Substitutions in a minibinder against a DUF4099 protein

The target is the DUF4099 domain-containing protein of Bacteroides faecis.

Target sequence: MNTVRFELIELPYPTLARFGLTQEMIEDLPMRVLDEICDGRHSPVLPVRVRDEKGELIESRSRFALVRRDDGRPDVVFYPVLESSPLERYV

Starting binder: MSELRRFFERLNRLDSPIARAFLLLLFVLRHLGAREVTMRVSDDRIEVRVRVSSENYDEAVNVVEILREVLKERRAILDVLNRNIPISFKIEED

The two are predicted to dock like this:
Amino acid sequence: MNTVRFELIELPYPTLARFGLTQEMIEDLPMRVLDEICDGRHSPVLPVRVRDEKGELIESRSRFALVRRDDGRPDVVFYPVLESSPLERYV
Amino acid sequence: MSELRRFFERLNRLDSPIARAFLLLLFVLRHLGAREVTMRVSDDRIEVRVRVSSENYDEAVNVVEILREVLKERRAILDVLNRNIPISFKIEED
Repeated sequence: MNTVRFELIELPYPTLARFGLTQEMIEDLPMRVLDEICDGRHSPVLPVRVRDEKGELIESRSRFALVRRDDGRPDVVFYPVLESSPLERYV
Repeated sequence: MSELRRFFERLNRLDSPIARAFLLLLFVLRHLGAREVTMRVSDDRIEVRVRVSSENYDEAVNVVEILREVLKERRAILDVLNRNIPISFKIEED
């Protein structure tokens, strides 16, 4: 029994969408992967896109996991994957 | 240390705290030999955790110190013009 389990309806889609992880993308993941995410385990490596107010796009790849705040609401922890191209573009 | 400051000043031109934090995470992971870098995102704050070996600790602290100065100036401007999400950094040793 996993006391940190999340329900699909409580996933923090607005936060995930800020990283280009739309609800449609998440819901299209295999059910086994969704079960792992809901158990608080790491997602597979996914494409992450972050856009600023000027429209500059930062693209990379990352895993994420869900954790709970003290008030029970879910937060997202990102585990970025080391890649050469996004950092080299912006350095 | 002018090259590091110039990098952070370019990073600070991004108006998105999330974009700035994400690029900094990639920089730290790639260039400072970090063993683990994570970013916890909630609706009102961002927490960045960096775990480094003892041999890289002093350099990591210097990087974060420079970043705090750059973000402090930028954060104050952003707080006047738009809501700013607080970003905190925690550096840990093995």

All structures and outcomes here come from computation, and no affinity has been measured.

1. Changing binder Arg30 to Ser leaves predicted binding essentially unchanged, so the starting design remains the reference. In the second helix, arginine touches target Ser84 and forms a salt bridge with Glu88, whereas serine rests against Pro86. That charge pair appears dispensable.

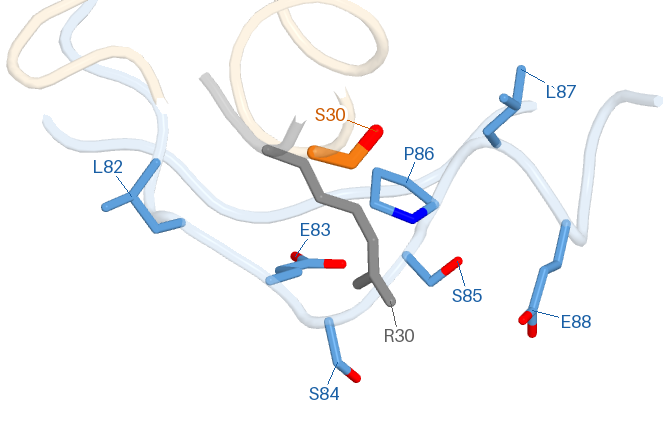
Arg30 to Ser near target Ser84, Pro86 and Glu88, with the old side chain gray, the new one orange and target residues blue. These views use one predicted model apiece and draw its polar contacts as dashes; the text follows the consensus of the predictions, so the two can differ.

2. Leu26 to Val, in the same helix, is predicted to be tolerated, without displacing the reference. Leucine only grazes target Ser60, Pro80 and Pro86, and the shorter valine makes no lasting contact. There is probably little packing to lose.

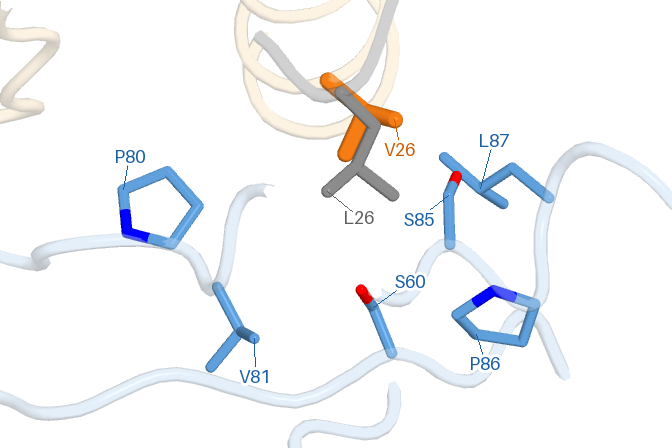
Leu26 to Val near target Ser60, Pro80 and Pro86.

3. With Arg10 to Lys, Ala19 to Leu and Val28 to Lys, the modelled interface deteriorates sharply. In the reference, first-helix Arg10 brushes target Tyr90. In the second helix, Ala19 lightly touches target Val50 and Ile58, while Val28 has no stable partner. The variant cannot be placed reliably. Leucine may crowd the space around position 19, but the three effects cannot be separated.

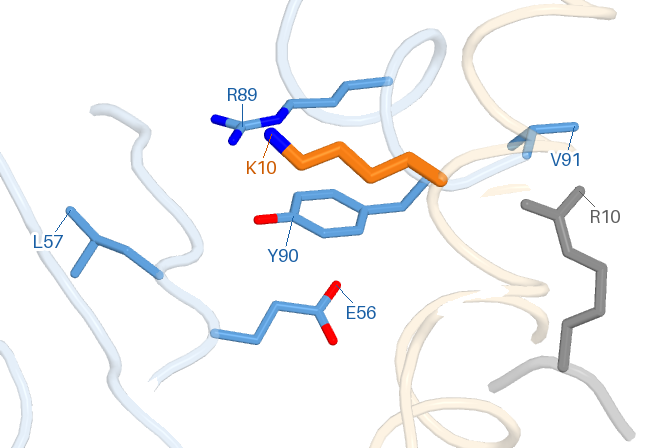
Arg10 to Lys near target Glu56 and Tyr90, with the variant superimposed on the reference pose.

4. Val41 to Arg brings a large predicted loss. This first-strand valine packs against target Thr15, Phe19 and Phe78, and its backbone hydrogen-bonds to that of Val76. No dependable binding mode emerges with arginine, whose long, charged side chain probably suits this largely nonpolar site poorly.

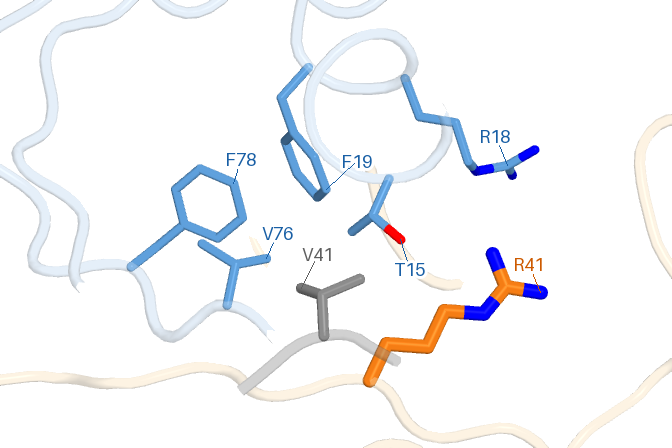
Val41 to Arg beside target Thr15, Phe19, Val76 and Phe78.

5. The variant combining Arg10 to His, Asp15 to Ser and Val41 to Thr is predicted to bind more weakly. Its placement is uncertain, so new contacts cannot be assigned. It removes a loop aspartate from beside the like-charged target Glu53, but also puts a hydroxyl where valine meets the target's phenylalanines. That polarity is a plausible cost, though it is not tested alone.

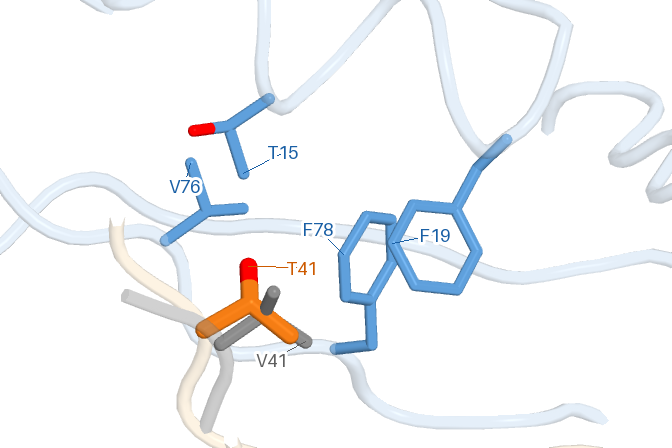
Val41 to Thr beside target Thr15, Phe19 and Phe78.

6. Together, Asp15 to Lys, Ser16 to His and Asp43 to Trp make no appreciable predicted difference, and the reference stands. All three lie in loops. Lys15 turns repulsion from target Glu53 into a salt bridge, and His16 contacts target Asp52 as serine did. Trp43 packs against target Arg69 and Arg73, replacing salt bridges to both. Gains and losses may cancel, or these loops may simply be permissive.

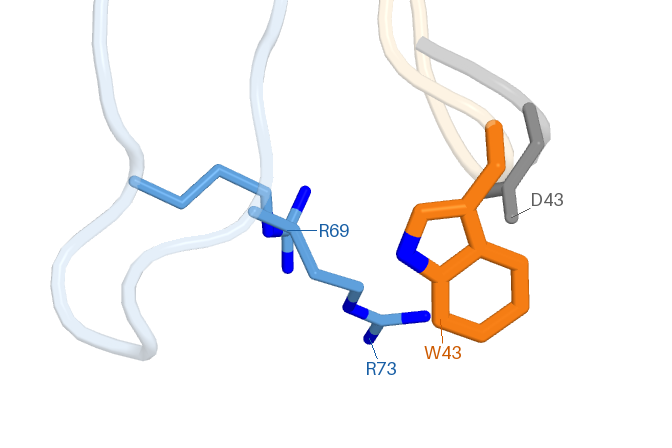
Asp43 to Trp beside target Arg69 and Arg73.

7. Arg30 to Asp, Val41 to Asn and Asn82 to His are jointly predicted to be very damaging. The calculation finds no convincing arrangement of the complex. Aspartate could repel target Glu88, arginine's former partner, while the loop residue Asn82 has no steady contact to lose. A polar amide at position 41 fits the earlier pattern but cannot take sole blame.

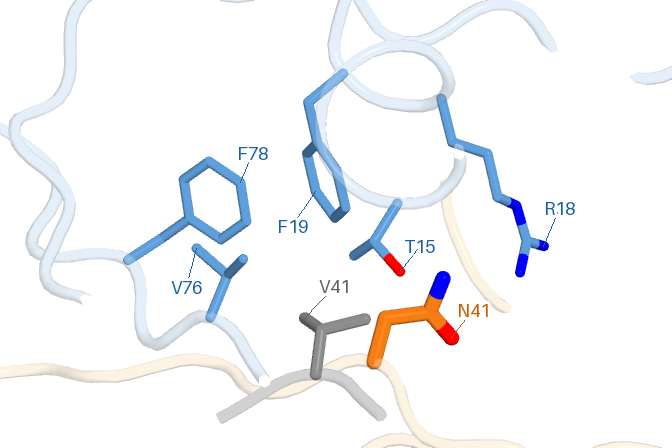
Val41 to Asn near target Thr15, Phe19 and Phe78.

8. A predicted loss follows Ile18 to Val, Arg40 to Lys and Asp43 to Asn, and the binding geometry becomes uncertain. In the reference, second-helix Ile18 packs against target Arg18, Phe19 and Val50. First-strand Arg40 lies along target Val67 and Val77 and pairs with Asp75. Reduced bulk at 18, an altered charged group at 40 and loss of Asp43's salt bridges could each contribute.

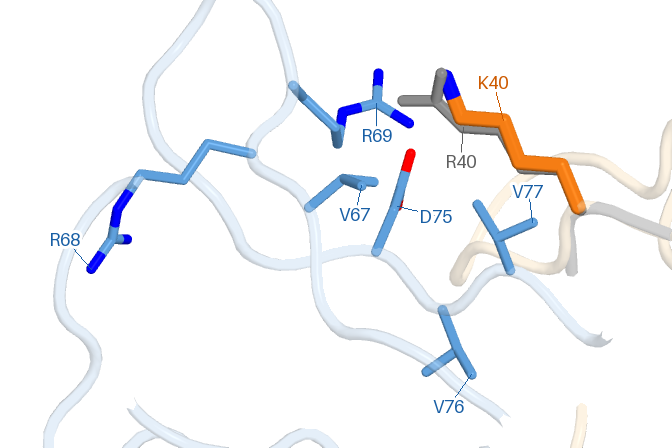
Arg40 to Lys near target Val67, Asp75 and Val77.

9. Asp15 to Trp, Phe27 to Tyr and Met39 to Ile leave the modelled interface about as good as before, and are not retained. Trp15 loses touch with target Glu53, while second-helix Tyr27 meets target Pro86. In the first strand, Ile39 keeps the backbone hydrogen bond to target Phe78 but packs against Pro80 instead of Phe19 and Phe78. The binder shifts, apparently exchanging one set of nonpolar contacts for another.

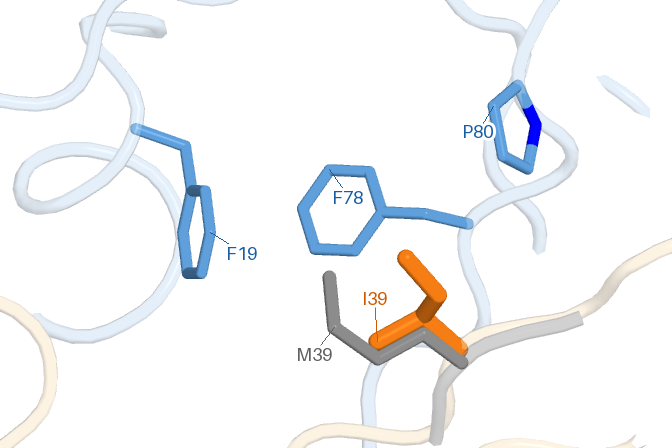
Met39 to Ile near target Phe19, Phe78 and Pro80.

10. Leu26 to Lys is neutral in the calculation, leaving the reference in place. Lysine makes only glancing contact with target Ser60, Val81 and Glu83. Since both shortening and charge are tolerated, this position seems peripheral in the starting design.

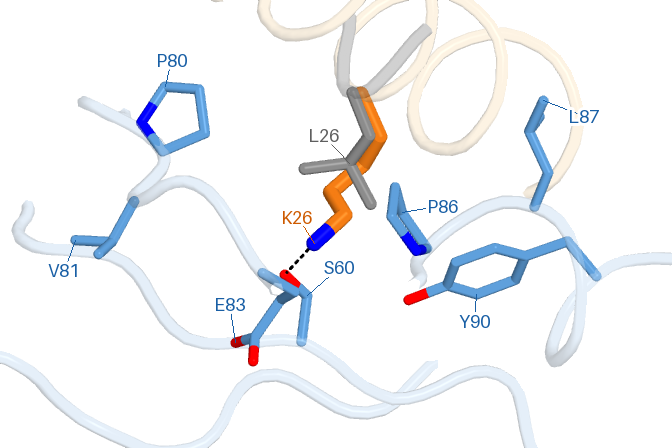
Leu26 to Lys near target Ser60, Val81 and Glu83.

11. Met39 to Lys is strongly disfavored by the calculation. Methionine lies against target Phe19 and Phe78, and the lysine variant has no trustworthy docked structure. Both side chains are long and flexible, and isoleucine is accepted in variant 9, so the likely problem is a charge against an aromatic, nonpolar surface.

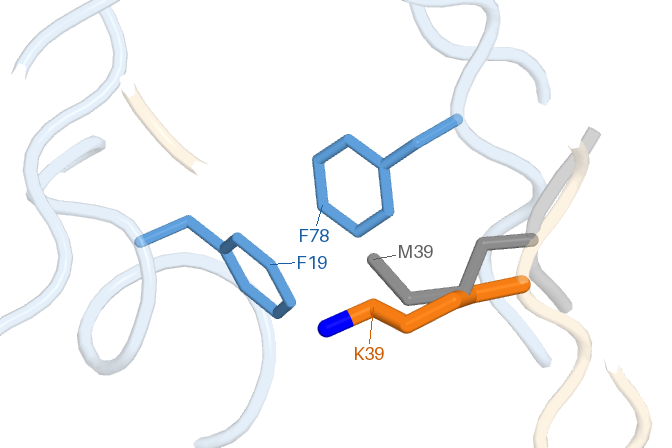
Met39 to Lys beside target Phe19 and Phe78, with the variant overlaid on the reference pose.

12. With Ile18 to Phe, Leu29 to Lys and Arg30 to Asn, the modelled interface improves, and this variant becomes the reference. All three lie in the second helix. Phe18 keeps contact with target Arg18 and Phe19, where a flat ring may pack well, but leaves Val50. Lys29 retains target Leu82 and loses Pro80, while Asn30 gives up the bridge to Glu88. Elsewhere, binder Arg10 gains a salt bridge to target Glu56. No single substitution can be credited.

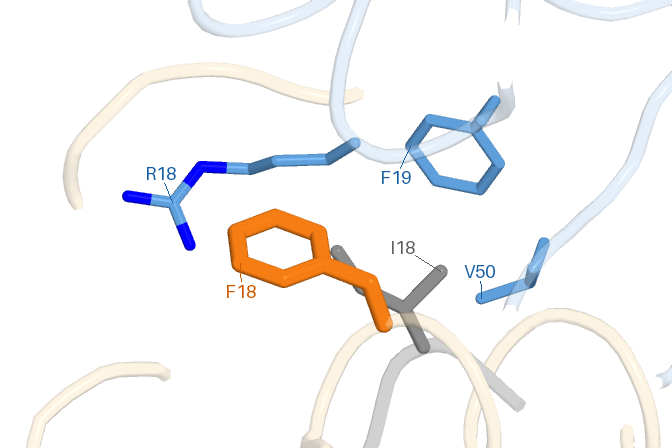
Ile18 to Phe near target Arg18, Phe19 and Val50.

13. Asn30 to Ser yields a large predicted gain and is carried into the new reference. Asparagine only skims target Leu82 and Pro86, whereas serine packs against Leu82. Binder Lys29 reaches target Pro80, binder Asp15 forms a salt bridge with target Lys54, and the backbone of binder Ser16 hydrogen-bonds to target Asp52. The smaller residue may let the helix settle. Because serine is neutral against arginine in variant 1, its value probably depends on the surrounding sequence and the residue it replaces.

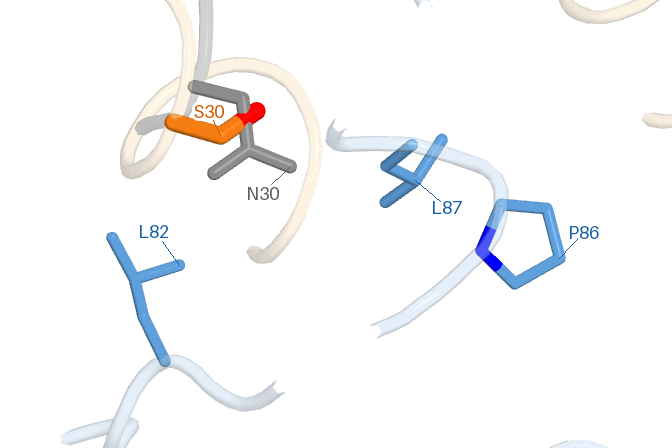
Asn30 to Ser beside target Leu82 and Pro86.

14. The Thr38 to Ile variant is predicted to bind much more weakly. Both residues pack from the first strand against target Val77 and Tyr79, so local contacts do not explain the result. Farther away, binder Asp15 loses its bridge to target Lys54 and approaches the like-charged Glu53, suggesting a change in how the binder sits.

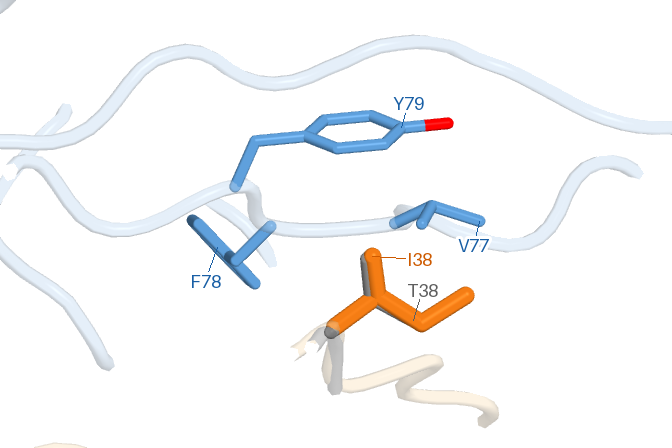
Thr38 to Ile beside target Val77 and Tyr79.

15. Val41 to Ala is disfavored by the calculation. Alanine preserves the backbone hydrogen bond to target Val76 and the contact with Phe19, but no longer reaches Thr15 or Phe78. The site seems to need enough bulk to fill it as well as nonpolar character.

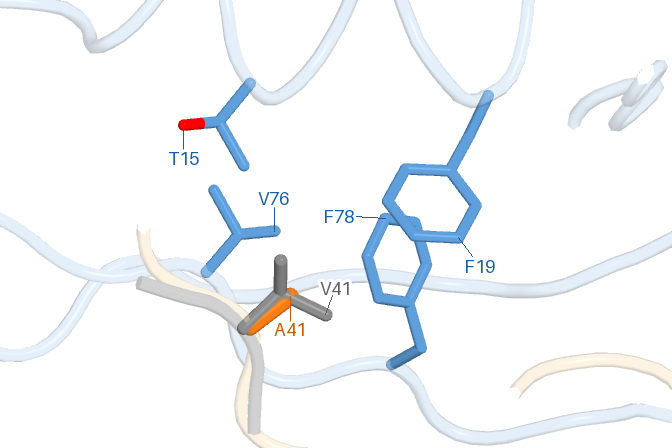
Val41 to Ala near target Thr15, Phe19, Val76 and Phe78.

16. Ala19 to Ile causes a steep predicted loss. Alanine lightly touches target Val50, Asp52 and Ile58, while isoleucine packs against Val50, Arg51 and Asp52. However, binder Arg10 loses its bridge to target Glu56, and binder Leu14 leaves Asp52 and Glu56. The extra bulk may wedge this region apart, consistent with the leucine in variant 3.

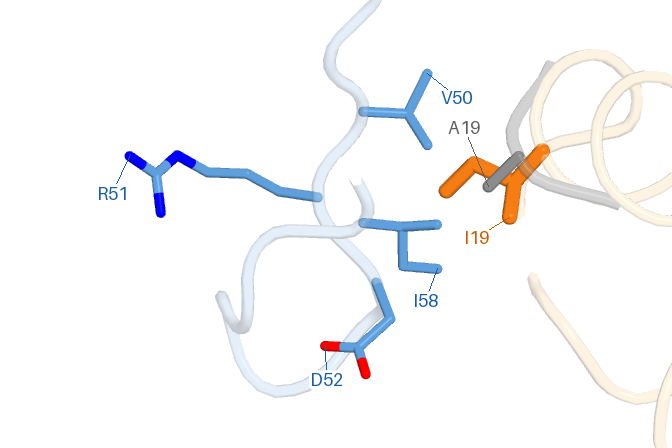
Ala19 to Ile near target Val50, Arg51, Asp52 and Ile58.

17. Combining Asp15 to Ile, His31 to Arg and Leu81 to Asn is predicted to be severely damaging. Ile15 touches target Glu53 but gives up the salt bridge to Lys54 and the backbone hydrogen bond to Asp52. Binder positions 31 and 81, in the second and third helices, make no sustained target contact before or after. The lost polar contacts are a likely cost, although effects on the binder's fold remain possible.

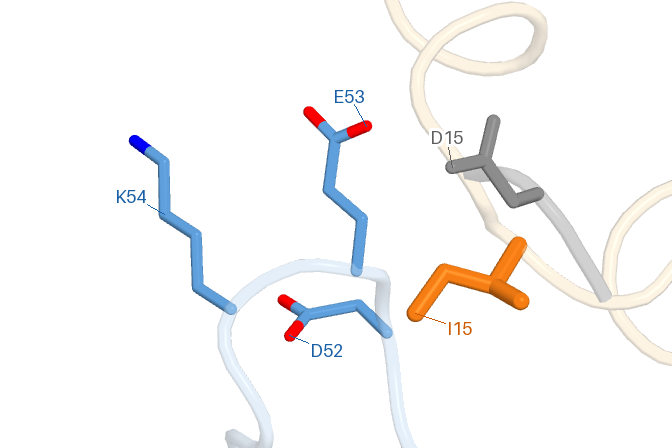
Asp15 to Ile beside target Asp52, Glu53 and Lys54.

18. With Ser16 to Asp, Leu25 to Phe and Arg83 to Met, the binder is predicted to bind more weakly. Second-helix Phe25 adds target Phe78 to leucine's contact with Pro80. In the loops, Asp16 leaves target Asp52, perhaps through repulsion, and Met83 forfeits a salt bridge with target Glu53. These polar losses may outweigh the added packing.

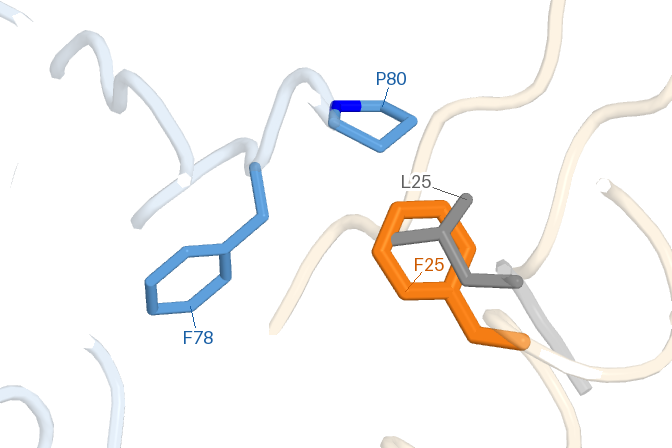
Leu25 to Phe beside target Phe78 and Pro80.

19. Under Asn82 to Asp, the modelled interface deteriorates greatly. Neither residue holds a contact with the target from this loop, so the effect appears indirect. Binder Arg10 loses target Glu56 and binder Asp15 loses its backbone bond to Asp52, but the contacts do not reveal why.

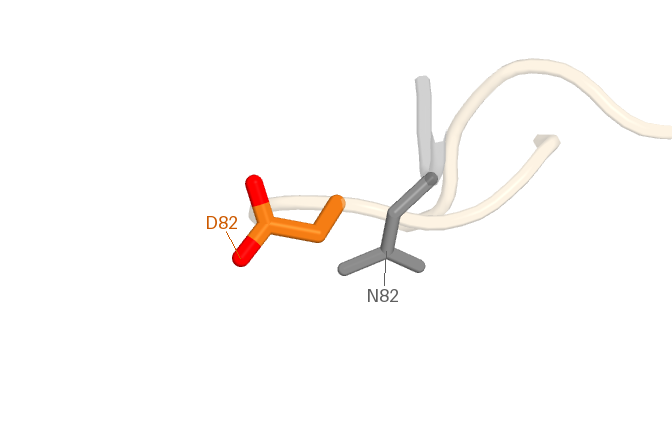
Asn82 to Asp, with no target residue close enough to be drawn.

The best design is variant 13, which carries Ile18 to Phe, Leu29 to Lys and Arg30 to Ser. Its interface is confidently modelled, and it is predicted to bind much more tightly than the starting binder.

Final binder: MSELRRFFERLNRLDSPFARAFLLLLFVKSHLGAREVTMRVSDDRIEVRVRVSSENYDEAVNVVEILREVLKERRAILDVLNRNIPISFKIEED

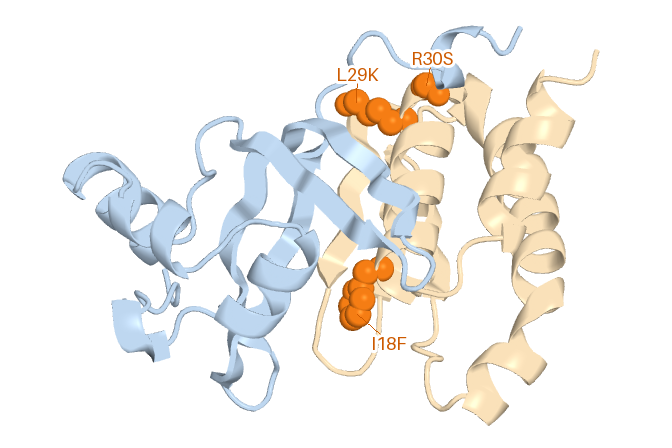
The final complex, with the target pale blue, the binder pale orange and side chains that differ from the start as orange spheres.

The predictions favor a binder that pairs a strand with target Val76 to Phe78 and covers target Phe19 and Phe78 with nonpolar side chains. Binder Met39 and Val41 carry this core: charge at either is strongly disfavored, and alanine at 41 appears too small. Alongside them, threonine is preferred to isoleucine at 38, and Arg40 pairs with target Asp75.

In the second helix, the favored combination is Phe18 against target Arg18 and Phe19, Lys29 and a small Ser30 against target Leu82, and alanine rather than a bulky residue at 19. Around the core, the best model matches charges, with binder Arg10 to target Glu56, Asp15 to Lys54, Arg83 to Glu53, and Asp43 and Asp44 to Arg69, though these bridges are not shown to be individually essential. The predictions argue against added bulk that disrupts contacts along target Asp52 to Glu56, and against aspartate at binder position 82, even though it lies outside the interface.